# Side-chain swaps in a minibinder against a DUF86 protein

The target is a bacterial DUF86 domain-containing protein.

Target sequence: MNIKLVGSYYTKIVKSLKYLNYTYQRVLQLPVDPTQMSDPEKEVWDGFVTRFARSSDLFLSKFVKAYVRADDPAFDGSFRDHLNRAEKLRLIDSVDPWLEIRELRNVLVHEYSDSDLKNIFEKMIRYTPMVLDLEKRLAHASQGF

Starting binder sequence: NDDDDDDDDPFVRLVLDLWSKIEELIEAGDVAGARQLVEDFARQHPDEPYMAEFIQNFFLTILKRAAQQ

A model of the two together, with the target as the first chain:
Amino acid sequence: MNIKLVGSYYTKIVKSLKYLNYTYQRVLQLPVDPTQMSDPEKEVWDGFVTRFARSSDLFLSKFVKAYVRADDPAFDGSFRDHLNRAEKLRLIDSVDPWLEIRELRNVLVHEYSDSDLKNIFEKMIRYTPMVLDLEKRLAHASQGF
Amino acid sequence: NDDDDDDDDPFVRLVLDLWSKIEELIEAGDVAGARQLVEDFARQHPDEPYMAEFIQNFFLTILKRAAQQ
Repeated sequence: MNIKLVGSYYTKIVKSLKYLNYTYQRVLQLPVDPTQMSDPEKEVWDGFVTRFARSSDLFLSKFVKAYVRADDPAFDGSFRDHLNRAEKLRLIDSVDPWLEIRELRNVLVHEYSDSDLKNIFEKMIRYTPMVLDLEKRLAHASQGF
Repeated sequence: NDDDDDDDDPFVRLVLDLWSKIEELIEAGDVAGARQLVEDFARQHPDEPYMAEFIQNFFLTILKRAAQQ
């Protein structure tokens, strides 16, 4: 088992979640509708979106892959196969919310209308508690090694 | 990618160094020294209970696997 790689990604997730939580508490006090935001408020939202995407990507693209391979070195599969295994290993409760969270990061690479951005921001707000819970959940899951 | 942009963070560097040292001590057969590092982290970082839990659990996993070989 490559404990160092898994530990490295856990450590980076914990740091990223501190930044996410800070920006999360800030955006909870702000409008979610881009048409109602001031330029400073847009800046705070940009920080939140970036931290949401960073935290979810560290988990979905790095930690899950490293953890699954540390558990089964012969594992090979698609992104969805990795999430199915993560569910069996109790890293997540269900695959579908995490597939949606992965889709939300597309806000960083695509142009969206203000109406679509509002919907994306609302979803990010709803999912952030689940992302923040990773710190506790992943620490607890490590007992099963 | 890499996540190398976070390696300069003092807390990240502290924990990465800790992982490396724990592995090194176990490979050298110094289990007591490795255990001390794990316990020291928990004592020195009371505001990081989940990180301390994670470190403890993976240390115990390494020990179990070493004992089975």

All structures and binding effects described here come from computation, and only experiments could confirm them.

1. The first round swaps binder Glu23 to Tyr in helix 1, where the glutamate only grazes target Lys4. Predicted binding is essentially unchanged, so the starting design remains the current lead. The tyrosine lies against Lys4 and hydrogen-bonds to the target backbone at Ile3 and Lys4, but binder Ser20 loses its hydrogen bond to Lys4, so gains and losses may cancel.

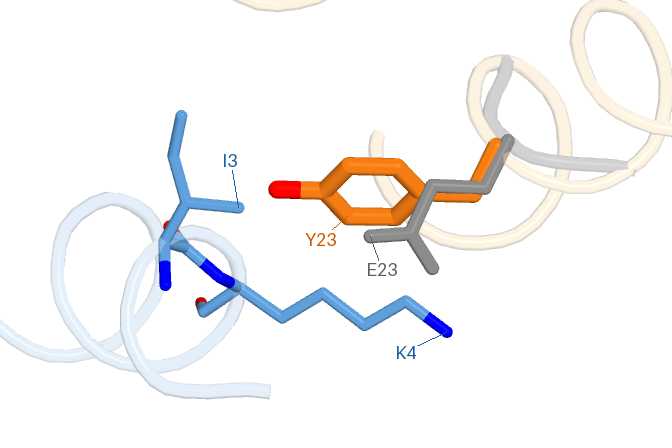
Binder Glu23 to Tyr beside target Ile3 and Lys4, with the old side chain gray, the new one orange and target residues blue. The close-ups each come from a single predicted structure, whose polar contacts are dashed; the description keeps to bonds found in a majority of the models.

2. Three swaps come together in binder helix 3: Tyr50 to Asp, Met51 to Leu and Thr61 to His. On the target, the tyrosine covers Glu135, Lys136 and Ala139, the methionine meets Tyr10, Thr11 and Val14, and the threonine touches Met1 and Phe145. Computed binding goes down sharply. Asp50 pairs with target Lys136 but sits near the like charge of Glu135, while Leu51 keeps only Tyr10 and His61 only Phe145. Thinner packing is a plausible cause, though no one swap can be blamed.

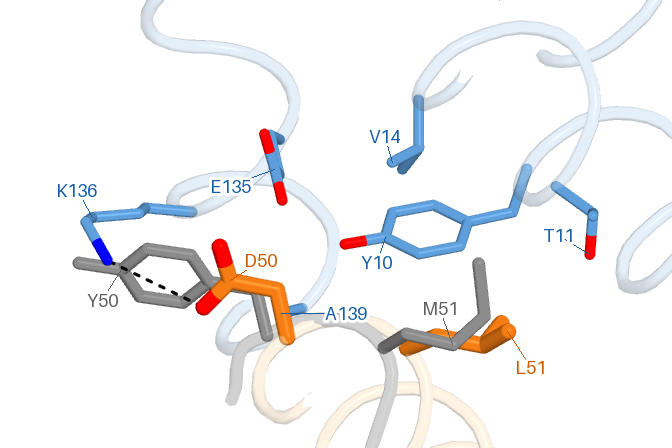
Binder Tyr50 to Asp and Met51 to Leu, with target Tyr10, Thr11, Val14, Glu135, Lys136 and Ala139.

3. Binder Tyr50 to Gly removes the ring that rests on target Glu135, Lys136 and Ala139. The variant scores below the current lead. Glycine scarcely reaches the target, and binder Phe54 and Phe58 lose some of their contacts too. The likely cost is giving up packing with nothing in its place, perhaps compounded by glycine's tendency to loosen a helix.

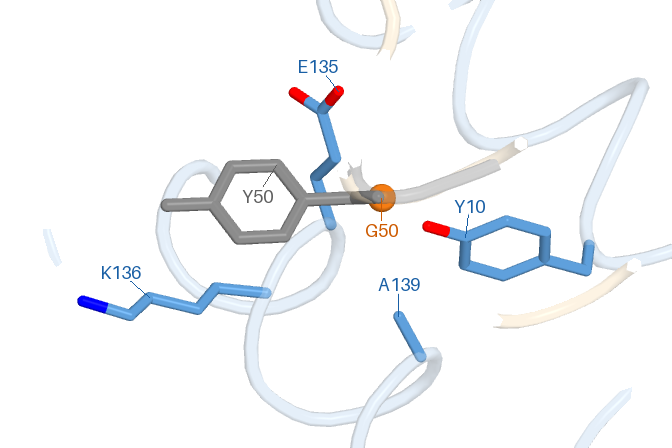
Binder Tyr50 to Gly, with target Tyr10, Glu135, Lys136 and Ala139.

4. In the binder's acidic N-terminal loop, Asp9 to Thr replaces a residue that lies against target Lys15 and forms a salt bridge with it. Predicted binding is much weaker. The threonine makes no lasting contact, and the binder adopts a different pose, which suggests that this charge pair helps to position it.

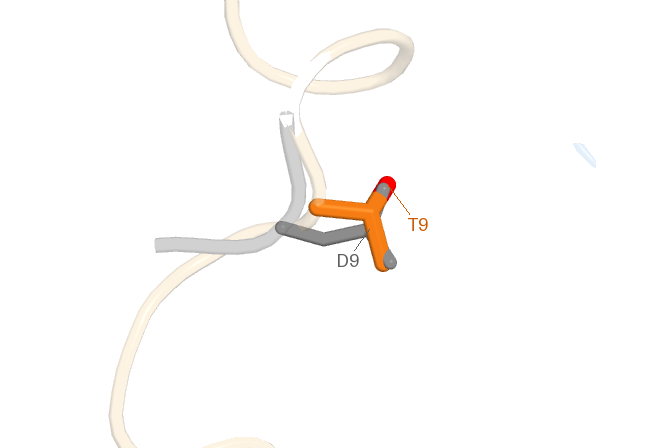
Binder Asp9 to Thr, with the earlier binder overlaid on the variant's pose and no target residue near enough to draw.

5. Binder Ile62 to Leu reshapes a helix 3 side chain that sits against target Ile3. Predicted binding is improved, and this becomes the current lead. Leu62 itself hardly touches Ile3, but binder Glu23 gains a salt bridge to target Lys4 and binder Phe58 now leans on that lysine, while some contacts with target Arg54 and Ala139 disappear. The benefit may come from a small resettling of the helices, since the leucine's own contacts do not explain it.

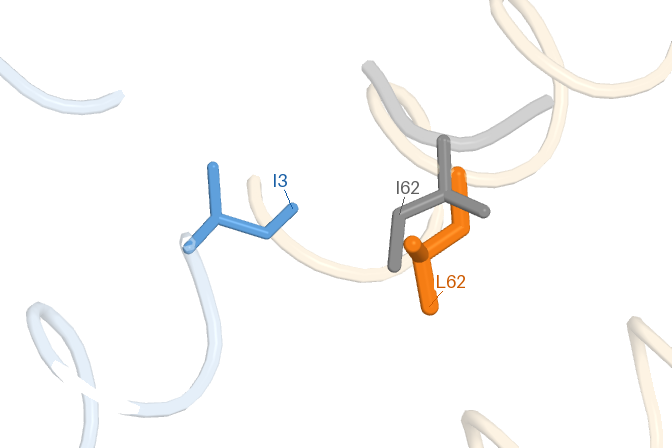
Binder Ile62 to Leu beside target Ile3.

6. This round combines binder Leu16 to Asn, Glu53 to His and Phe58 to Leu. Leu16 touches target Ser8, Glu53 lies on target Ala139 and His140 with hydrogen bonds to His140 and Gln143, and Phe58 covers target Ile3 and Lys4. Computed binding goes down. Asn16 hydrogen-bonds to Ser8 and Leu58 finds target Ile3, Val6 and Phe145, but His53 lacks the glutamate's hydrogen bonds. The links from binder Trp19 to target Thr11 and from binder Glu23 to target Lys4 also break, so the cost may be spread over several sites.

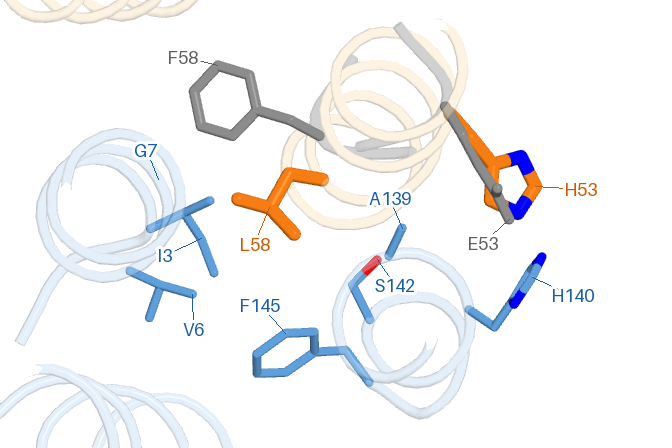
Binder Glu53 to His and Phe58 to Leu, with target Ile3, Val6, Gly7, Ala139, His140, Ser142 and Phe145.

7. Binder Lys64 to Arg alters a helix 3 residue with no stable partner on the target. The variant scores level with the current lead and is not kept. Arg64 reaches the backbone of target Phe145, but a hydrogen bond at the very end of a chain, probably in competition with water, may be worth little.

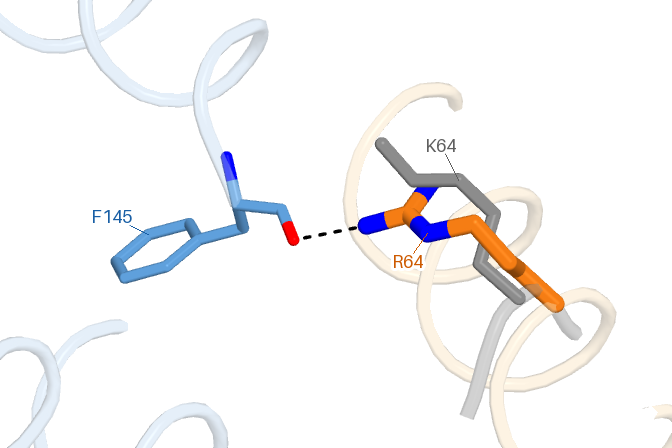
Binder Lys64 to Arg beside target Phe145.

8. The binder swaps here are Asp7 to Trp, Glu23 to Gln and Phe54 to Leu. The two acids form salt bridges with target Lys12 and Lys4, respectively, and Phe54 nestles among target Val6, Gly7, Tyr10, Leu138 and Ser142. Predicted binding is reduced. The binder lies in another pose, with Trp7 around target Phe79 and His82, Gln23 at target Arg51 and Arg54, and Leu54 on target Val109. Removing charge pairs and a well-seated ring together probably leaves too little to favor the original arrangement.

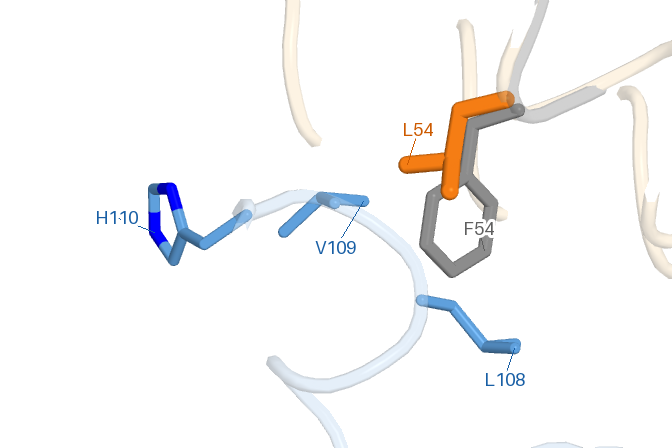
Binder Phe54 to Leu near target Leu108, Val109 and His110, with the earlier binder overlaid on the variant's pose.

9. Binder Glu53 to Leu replaces the acid that rests on target Ala139 and His140 and hydrogen-bonds to His140 and Gln143. Computed binding holds about steady, and the current lead stays. Leucine keeps the packing without the hydrogen bonds, so those bonds appear dispensable, and their loss is unlikely to account for round 6 alone.

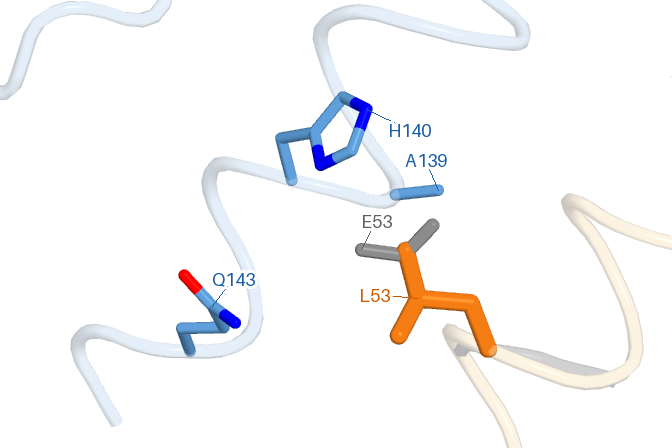
Binder Glu53 to Leu, with target Ala139, His140 and Gln143.

10. Binder Asp6 to Tyr, Thr61 to Phe and Lys64 to Arg arrive together. Asp6 touches target Lys12 and pairs with target Arg54, Thr61 meets target Ile3 and Phe145, and Lys64 has no regular contact. The variant scores above the current lead and replaces it, carrying all three swaps forward. Tyr6 spreads across target Lys12, Lys15, Ser16, Tyr19, Arg54 and Leu58, Phe61 puts a larger nonpolar face against Ile3 and Phe145, and Arg64 again bonds to the Phe145 backbone. Since the arginine made little difference alone, one or both rings probably supply the gain.

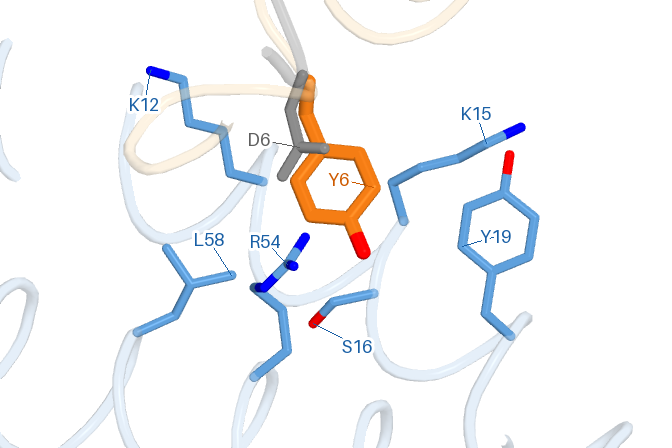
Binder Asp6 to Tyr among target Lys12, Lys15, Ser16, Tyr19, Arg54 and Leu58.

11. Next come binder Asp5 to Glu, Asp9 to Glu and Phe54 to Tyr. Asp5 brushes target Arg54, Asp9 pairs with target Lys15, and Phe54 sits among target Val6, Gly7, Tyr10, Leu138, Ser142 and Phe145. Predicted binding is weaker, even though Glu5 gains salt bridges to target Arg51 and Arg54. Glu9 trades its salt bridge for a hydrogen bond to target Tyr19, Tyr54 loses Val6, and binder Trp19 no longer bonds to target Thr11. The longer acid may fit Lys15 poorly, or the hydroxyl may be unwelcome in a largely nonpolar site.

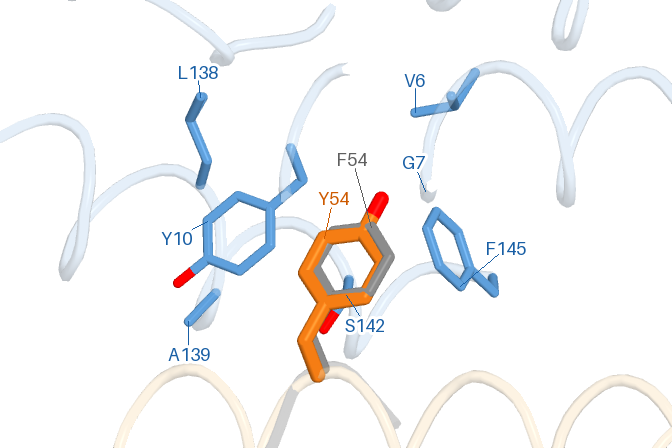
Binder Phe54 to Tyr, with target Val6, Gly7, Tyr10, Leu138, Ala139, Ser142 and Phe145.

12. The binder's loops take three swaps: Asp2 to Asn, Asp7 to Thr and Glu48 to Leu. Asp2 has no settled contact, Asp7 pairs with target Lys12, and Glu48 pairs with target Lys18 while lying near target Glu135. Computed binding goes down steeply. The binder cannot be placed reliably, so there are no new contacts to read. Each swap removes a negative charge, which plausibly lessens the attraction to this lysine-rich face.

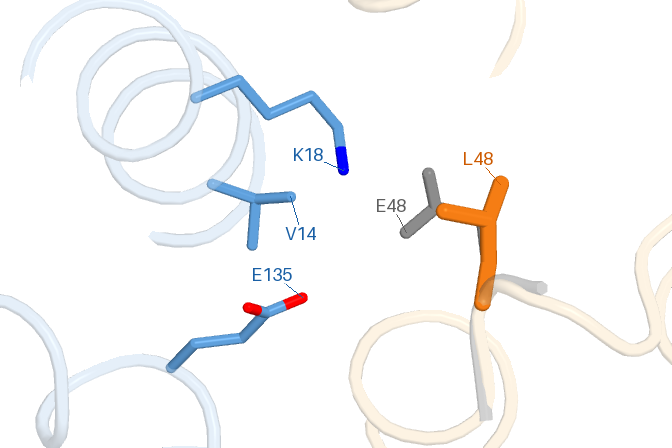
Binder Glu48 to Leu near target Val14, Lys18 and Glu135, with the variant overlaid on the earlier design's pose.

13. Binder Asp5 to Ala is paired with Tyr50 to Asp. Asp5 only skims target Arg54, whereas Tyr50 lies across target Glu135, Lys136 and Ala139. The pair scores below the current lead. Ala5 makes just a glancing contact with target Lys12, and Asp50 touches Glu135 and Lys136 without forming a salt bridge. An uncompensated acid beside Glu135 could be the cost, as could the charge lost from the loop.

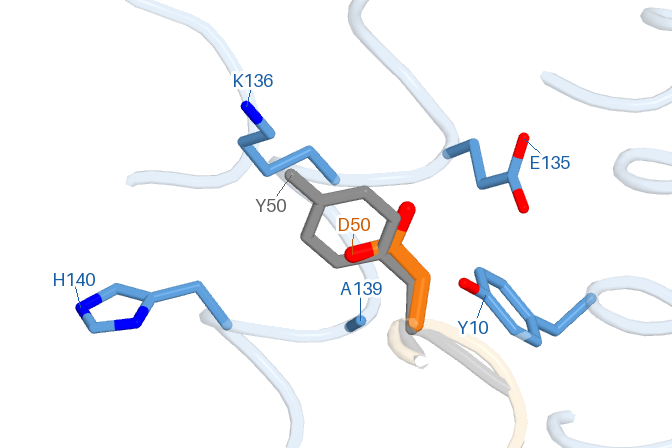
Binder Tyr50 to Asp, with target Tyr10, Glu135, Lys136, Ala139 and His140.

14. Binder Gln68 to Ala trims a residue at the end of helix 3 that has no consistent contact with the target. Predicted binding is about the same, and the swap is left behind. The alanine is equally unengaged, which probably explains the indifference, and a new contact between binder Asp3 and target Lys62 brings no evident benefit.

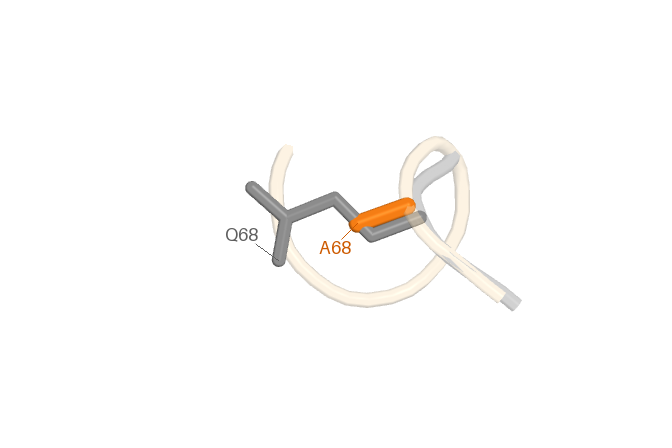
Binder Gln68 to Ala, with no target residue near enough to draw.

15. Binder Trp19 to Tyr is paired with Tyr50 to Asp. The tryptophan rests on target Lys4 and Gly7 and hydrogen-bonds to Thr11, and Tyr50 still covers target Glu135, Lys136 and Ala139. Computed binding goes up, and both swaps pass into the current lead. Binder Tyr19 keeps the Gly7 contact and the Thr11 bond and adds a hydrogen bond to the Gly7 backbone. Asp50 remains close to Glu135 but forms a salt bridge with Lys136. Because Asp50 also appears in two variants that scored lower, the new tyrosine is the likelier contributor, although it is not tested alone.

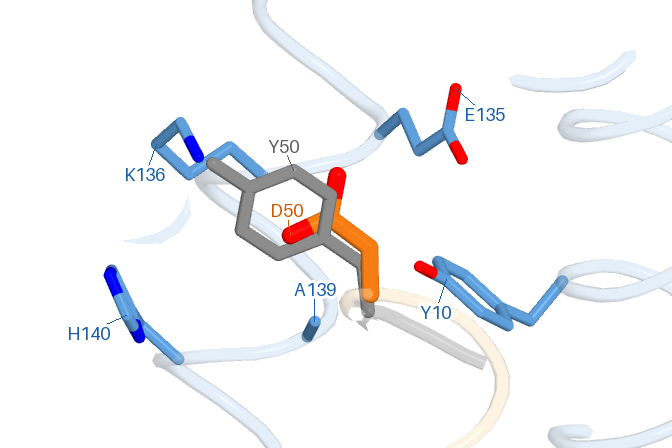
Binder Tyr50 to Asp beside target Tyr10, Glu135, Lys136, Ala139 and His140.

16. Binder Tyr19 to Arg exchanges the ring that lies on target Gly7 and bonds to its backbone and to Thr11. Predicted binding is greatly reduced. The binder shifts to a different pose, where Arg19 pairs with target Asp46. The flat patch over a glycine probably suits a ring better than a flexible cation, especially with target lysines nearby.

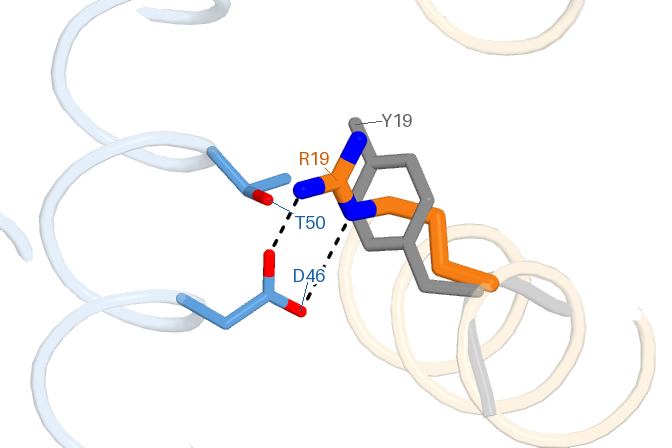
Binder Tyr19 to Arg near target Asp46 and Thr50, with the earlier binder overlaid on the variant's pose.

17. This round brings binder Phe11 to Trp, Glu48 to Asp and Asn57 to Ser. Phe11 lightly touches target Thr11 and Val14, Glu48 pairs with target Lys18, and Asn57 lies against target Ser142 and Gln143, hydrogen-bonding to the serine. The variant scores far below the current lead. No dependable pose emerges, so contacts cannot explain the result. The shorter side chains may miss their partners, or the tryptophan may crowd its surroundings.

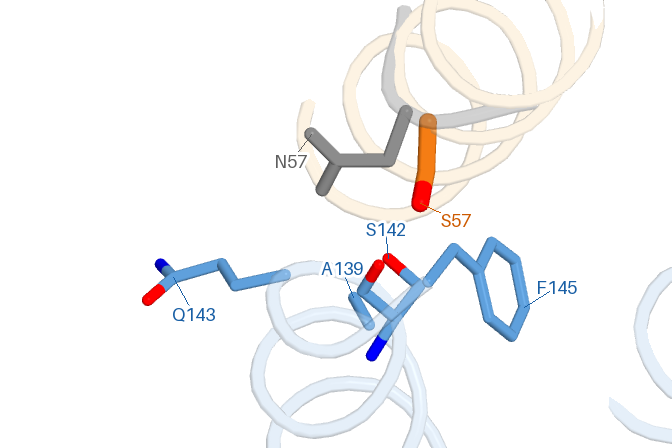
Binder Asn57 to Ser near target Ala139, Ser142, Gln143 and Phe145, with the variant overlaid on the earlier design's pose.

The best design overall is the lead from round 15, which carries Asp6 to Tyr, Trp19 to Tyr, Tyr50 to Asp, Thr61 to Phe, Ile62 to Leu and Lys64 to Arg. Its predicted binding is far stronger than that of the starting design, and its interface is modelled with confidence.

Final binder sequence: NDDDDYDDDPFVRLVLDLYSKIEELIEAGDVAGARQLVEDFARQHPDEPDMAEFIQNFFLFLLRRAAQQ

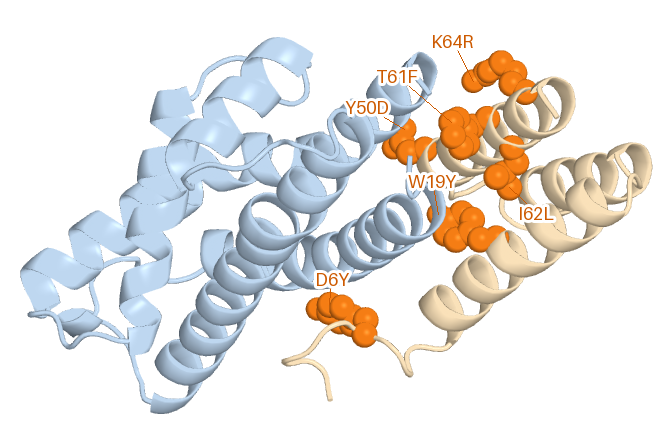
The whole final complex, with the target pale blue, the binder pale orange and side chains that differ from the start as orange spheres.

The predictions favor a binder that meets this target's lysines with acids: binder Asp7, Asp9, Glu23 and Glu48 face target Lys12, Lys15, Lys4 and Lys18, respectively. The evidence is clearest for Asp9, whereas Glu23 could give way to tyrosine in the starting design. They also favor aromatic rings at the main packing sites, with binder Tyr6 among target Lys12, Tyr19 and Leu58, binder Tyr19 over target Gly7 and bonded to Thr11, binder Phe54 against target Val6 and Tyr10, and binder Phe58 and Phe61 around target Ile3. Leucine is preferred to isoleucine at binder position 62. Binder Met51 and Asn57 seem worth keeping, though the case for them, as for most of the rings, rests on combined swaps.

The changes to avoid in the binder are neutralizing Asp9, stripping several loop acids at once, and placing arginine at position 19 or glycine at position 50. Aspartate at 50 depends on its context, and both variants that replace Phe54 score lower. Binder positions 53, 64 and 68 accept the single swaps tried with little change in predicted binding, so an extra hydrogen bond at the rim is not by itself a reason to expect a better design.